The target is a sortase from Clostridiaceae, or possibly one domain of it.

Target sequence: MILYHGSNVEVQHPNLIKANRTLDFGNGFYTTTNKEQAYKWAQIKKKRENNENGYISIYEVSEDILDNKDLNIIVFSEASKEWLEFVINNRMNVDYKHSYDIIKGPVADDRVYACLNAFENKFMDMDTAIRELKTYELADQISFHSEKAIGILEFINSEVV

Starting binder: QKLARFSNNGEKLYEYLEDVFEQYEEEGGDKMSLEEFLKKQGFSEKEIEMILQYKERRFNYPQ

Here is the predicted structure of the unmutated complex.
């Protein structure tokens, strides 16, 4: 299975660096199976850091990685209430922590954040927000939250963007 | 409230917010703050709070 990571730098050796921003699934290393999504990540990061180039780093993992019984893994198959509550907790609750090694689920893109902020500020109710989010074609992300999990990623190459 | 009409249409809310930011860049970006611009456009204090929070979170993709 091929995974992509979009950034302002090539990442041959992923590691757990605390992010400057809150993240959907908490602090970790984020990948996607959707190369176009990784391209968007690289372009945003390139512009934000004022770099000349962005990079898509490319990794290989076993096709059965999500069935690994030695890891604590959760998969959100869609933009569900459980997924949204998990994202909200990771982004809004400074005391919230989880013990998952790998998480797969929808990316909370800017449309999701518009709904989320409307919900948080009481302009939209939860049932409406969930209904809206399920109509979006959201890319998946796969996040790695432990050194054991990160060690599964095998760097193949990168592309300049 | 200008945002109440979008309480059931999150994608239209998103499009509207991005249009507001584009208008700000075109009309007020070098002359006033976004908050001042939103007040001038007639947004309520609660609407301004939501819009400013969204602006801080947009493009918040993983590293």

Every structure and binding outcome here is a computed prediction, not a measurement.

The first round makes E11N in the starting binder, which is predicted to bind neither more strongly nor more weakly. In helix 1, E11 forms a salt bridge with target R111 and backbone hydrogen bonds to E132 and Y136. Asparagine only rests against Y136, so the salt bridge seems dispensable. The starting design remains the incumbent.

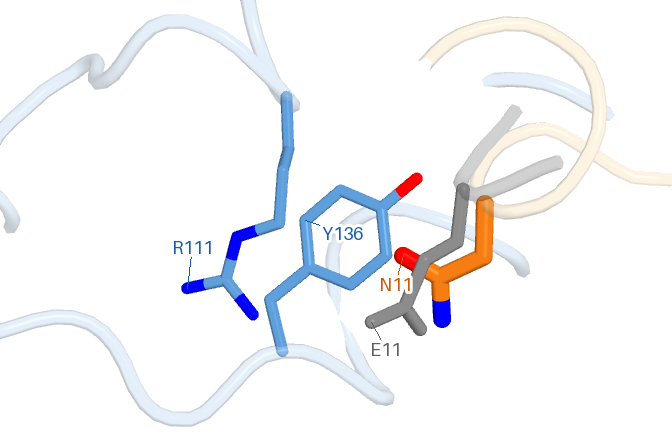
E11N beside target R111 and Y136, with the old side chain gray, the new one orange and target residues blue. Throughout, dashed lines are the polar contacts of just the one model drawn; the text counts only contacts that most of the models share.

Next comes Y14L, and predicted affinity falls sharply. The helix 1 tyrosine lies against target D110 and R111, while the leucine variant has no reliable bound pose. A broad ring with a polar tip probably suits that charged patch better than a small, greasy side chain.

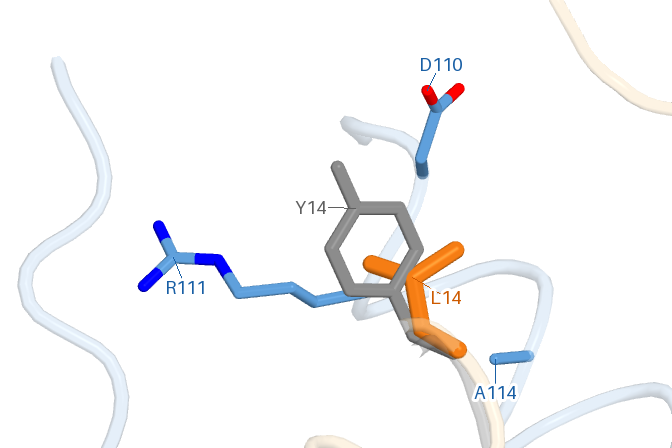
Y14L with target D110, R111 and A114.

Y14I+F59W makes the modelled binding far worse, again without a trustworthy pose. Binder F59, in the tail loop, touches target I44 and hydrogen-bonds through its backbone to R48 and D110. Losing Y14 could explain the result alone, so tryptophan cannot be judged separately.

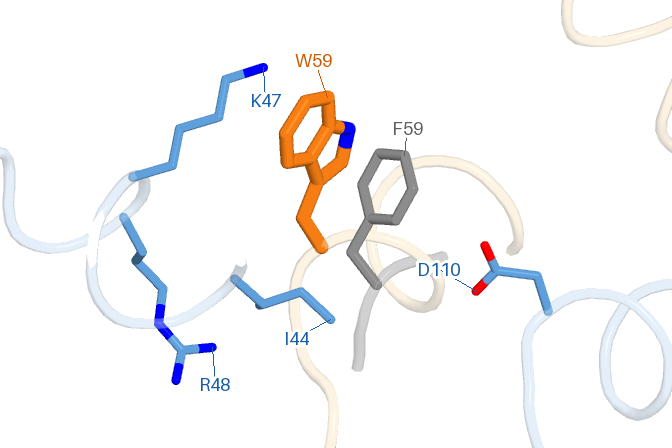
F59W with target I44, K47, R48 and D110.

The R58K variant is predicted to bind about as well as the incumbent. The tail's arginine only grazes target D110, whereas lysine forms a salt bridge with it. Binder F59 meanwhile loses its I44 contact and its bond to D110, which may cancel the gain. R58 stays.

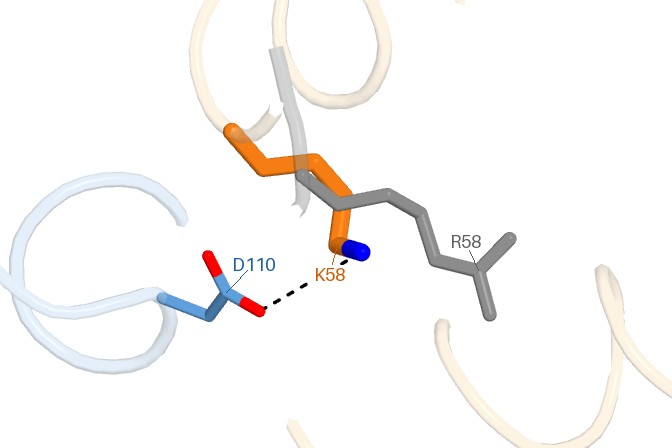
R58K with target D110.

With N60S, predicted affinity holds steady. In the tail, asparagine leans on target R21 and bonds to the T22 backbone, while serine bonds to R91 instead. It looks like an even exchange of polar partners, and the incumbent stands.

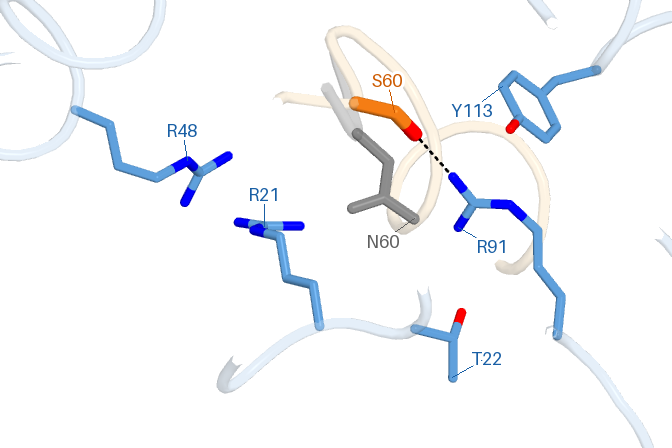
N60S with target R21, T22, R91 and Y113.

R57M makes the binder better in the prediction. In helix 3, arginine touches target M92, hydrogen-bonds to N117 and pairs with E120. Methionine gives up those polar bonds and nestles against R91, M92, Y113 and L116. This largely hydrophobic pocket appears to prefer a flexible, nonpolar chain. Although binder E11 loses its salt bridge and F59 its I44 contact, this becomes the incumbent.

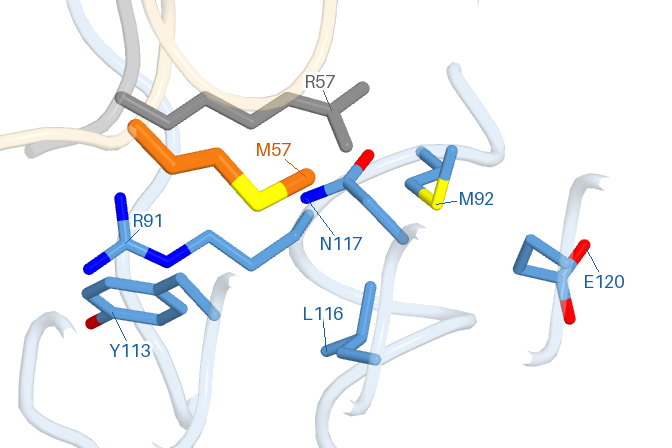
R57M with target R91, M92, Y113, L116, N117 and E120.

Built on that design, the K12T variant is a far weaker predicted binder, with no dependable pose. Binder K12 has no steady target contact, so the interface does not explain this. Threonine, branched close to the backbone, may destabilize helix 1.

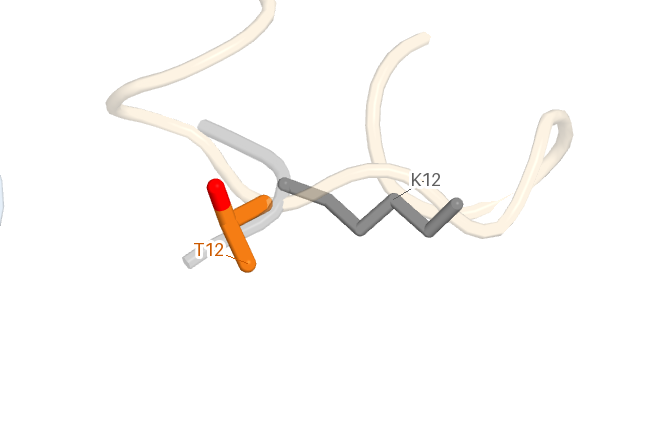
K12T laid onto the earlier design's pose, with no target residue near enough to draw.

Y14D sends predicted affinity steeply down and leaves the pose uncertain. Aspartate removes the ring that covers target D110 and R111, and would put a negative charge near D110. Since uncharged leucine also fares badly, the missing ring is the likelier common cause.

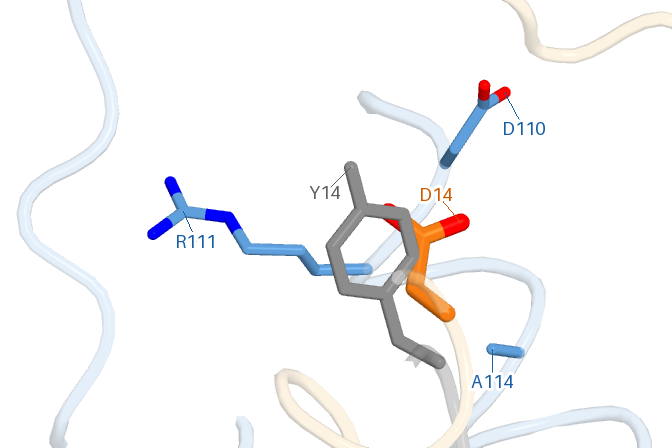
Y14D with target D110, R111 and A114.

E47L+M57I makes the computed binding much worse, and no convincing pose emerges. In helix 3, E47 lies against target F123 and M57 fills the pocket by M92 and L116. Isoleucine may lack methionine's reach, but either mutation could be responsible.

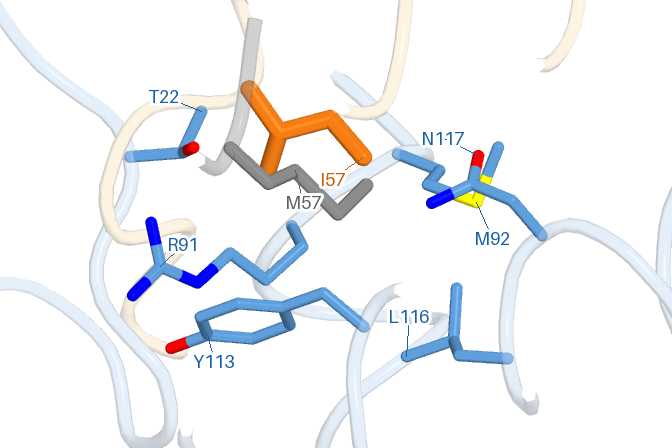
M57I laid onto the earlier design's pose, with target R91, M92, Y113 and L116.

The N60Q variant is the weaker predicted binder. In the incumbent, N60 touches and hydrogen-bonds to target R21, and its backbone bonds to R91. Glutamine keeps the backbone bond but trades R21 for bonds to T22 and R91. Even with binder E11's salt bridge restored, the longer chain seems a poorer fit.

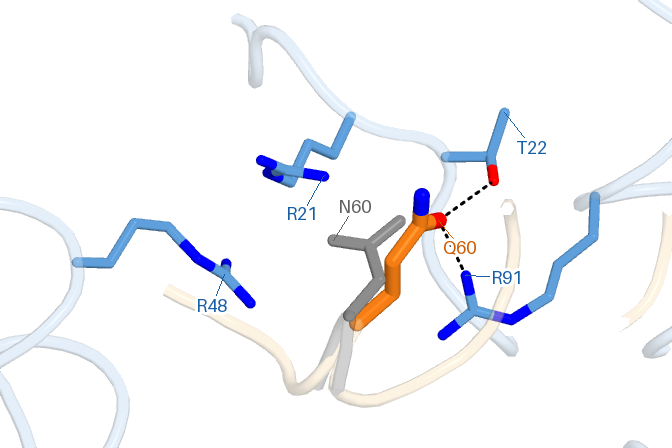
N60Q with target R21, T22, R48 and R91.

With M57Y+Y61F, predicted affinity drops a long way. Tyrosine at 57 still meets target R91 and Y113 but misses M92 and L116. In the tail, phenylalanine keeps W41 and D109 and picks up V107, but loses I44 and the hydrogen bond to D110. Either the poorly filled pocket or the missing hydroxyl could be to blame.

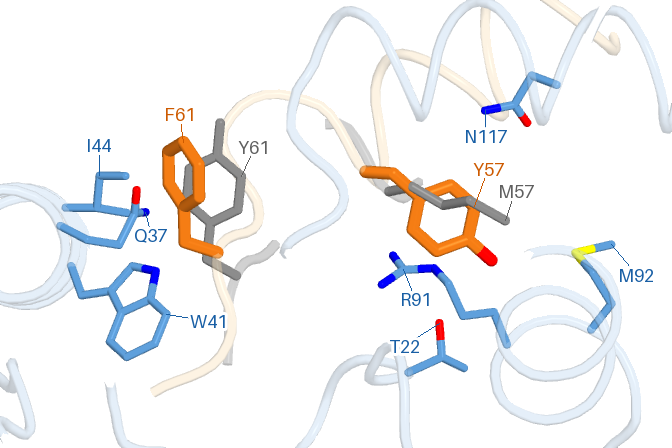
Y61F and M57Y with target W41, I44, R91, M92 and N117.

P62M makes the modelled binding worse. Proline sits against target Y30 and W41, whereas methionine touches only W41. The compact ring probably both fits this aromatic corner and stiffens the binder's tail.

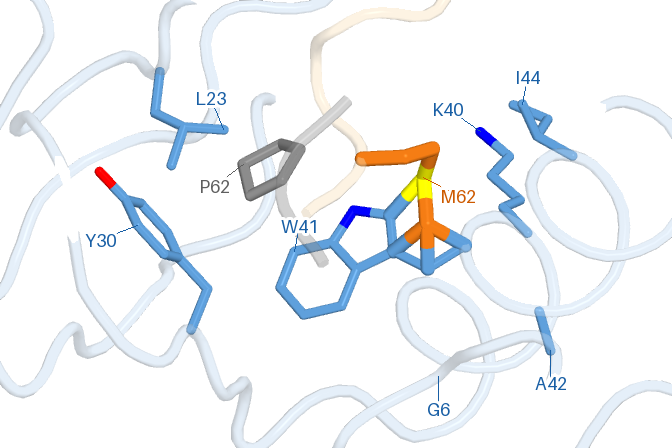
P62M with target Y30 and W41.

The M50V variant is predicted to bind far more weakly and has no well-defined pose. From helix 3, methionine spans target N117, A118, N121 and F123. Valine is likely too short for that stretch, and it is less at home in a helix.

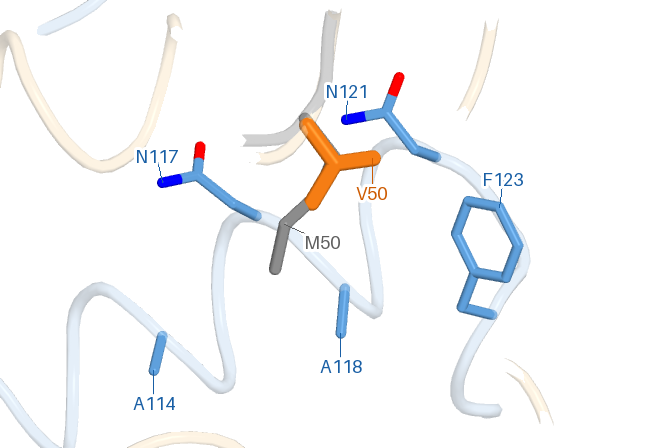
M50V with target N117, A118, N121 and F123.

K46Q+N60S raises predicted affinity. In helix 3, glutamine does what lysine did, bonding to the backbone of target N121 and touching F123. Serine gives up R21, bonds to R91 and touches Y113. N60S alone was neutral before M57 arrived, and K46Q is untested alone, so neither can take the credit. Both enter the incumbent.

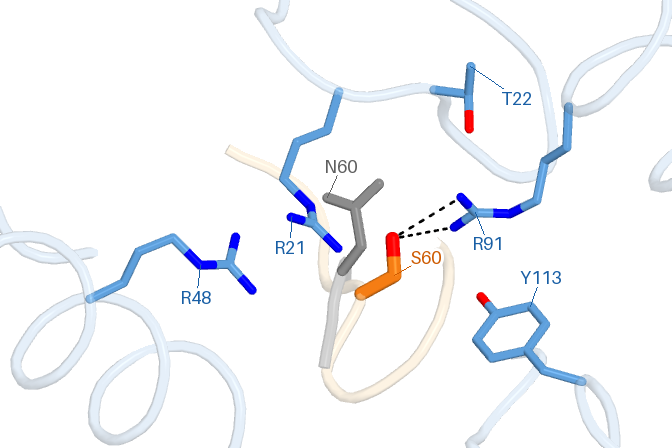
N60S with target R21, T22, R91 and Y113.

F59H makes the predicted binding better. Histidine keeps the same backbone bonds to target R48 and D110, while binder Y61 gains contacts with K45 and R48, and Q63 bonds to K45. A smaller, more polar ring may suit these charged surroundings and let the tail settle. H59 is carried forward.

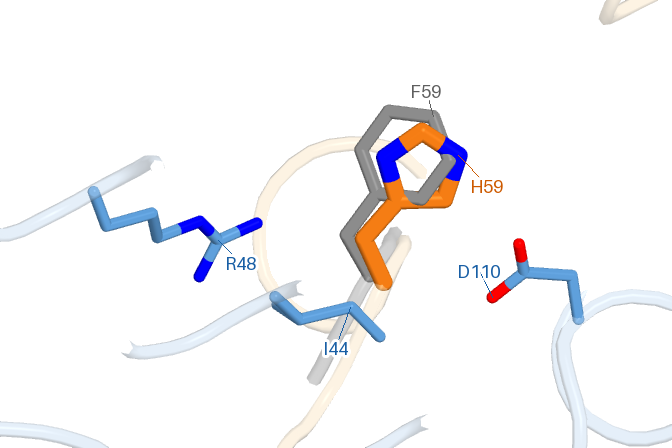
F59H with target I44, R48 and D110.

The M50L variant is neither stronger nor weaker in the prediction. Leucine covers the same target residues as methionine: N117, A118, N121 and F123. Set beside valine, this suggests the site needs nonpolar reach more than it needs sulfur. M50 stays.

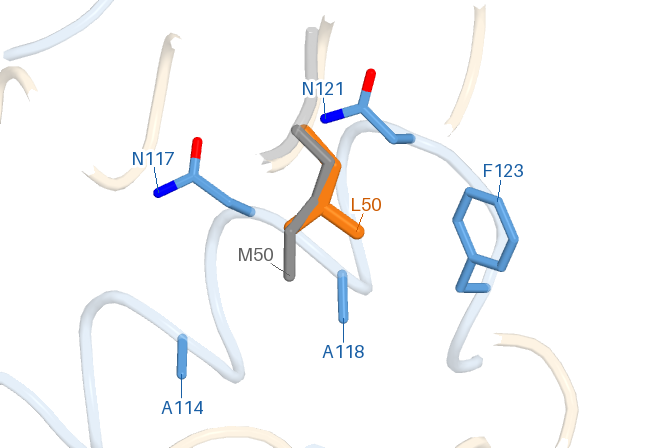
M50L with target N117, A118, N121 and F123.

With G10I+Q46R, predicted affinity collapses and no credible pose is found. In helix 1, G10 comes close enough to bond its backbone to target E132, so isoleucine may have no room. Arginine could also disturb Q46's contacts with target N121 and F123, and the two effects cannot be separated.

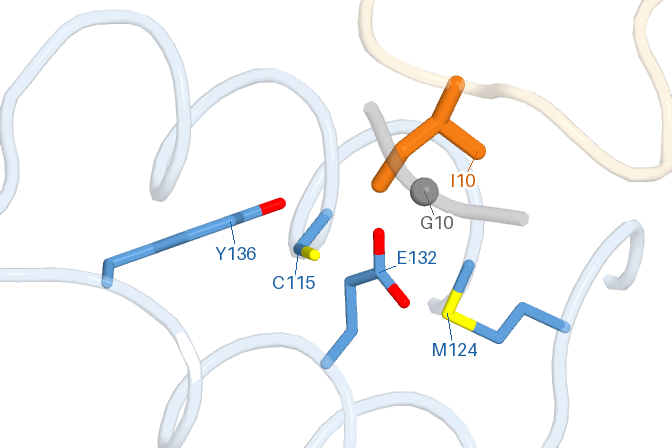
G10I with target C115, M124, E132 and Y136.

L3S+E56K makes the computed binding worse. Serine, in the opening loop, still touches target F123 but offers less nonpolar surface than leucine. In helix 3, lysine loses E56's backbone bond to target R21, possibly through charge repulsion. Other contacts shift too, and neither mutation can be singled out.

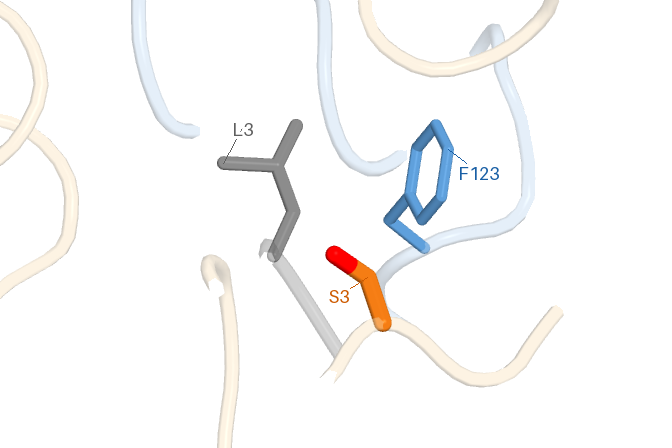
L3S with target F123, the old binder laid onto the new pose.

The best design overall carries K46Q+R57M+F59H+N60S. It is predicted to bind far better than the start, with a confidently modelled interface.

Final binder: QKLARFSNNGEKLYEYLEDVFEQYEEEGGDKMSLEEFLKKQGFSEQEIEMILQYKEMRHSYPQ

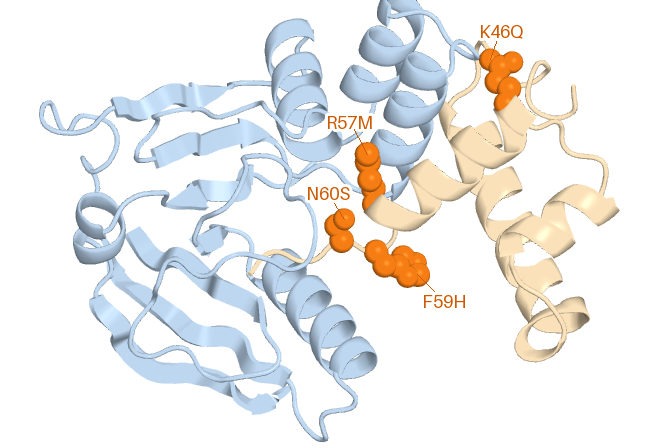
The final complex, with the target pale blue, the binder pale orange and the side chains that differ from the start as orange spheres.

The predictions favor a binder that lays nonpolar side chains from helix 3 along the target: flexible methionine at 57 for the M92, Y113 and L116 pocket, and methionine or leucine at 50 beside A118 and F123. Binder Y54 lies between them, though it was never varied. Helix 1 does best with tyrosine at 14 over target D110 and R111, lysine kept at 12 and, less certainly, glycine at 10.

In the tail, the predictions favor histidine at 59, a short polar residue at 60, and proline at 62 against target Y30 and W41, with Y61 probably worth keeping. They argue against replacing Y14 with leucine or aspartate, placing valine at 50 or threonine at 12, and lengthening position 60 to glutamine. Salt bridges from binder positions 11, 57 and 58 appear to count for less than close, well-shaped packing.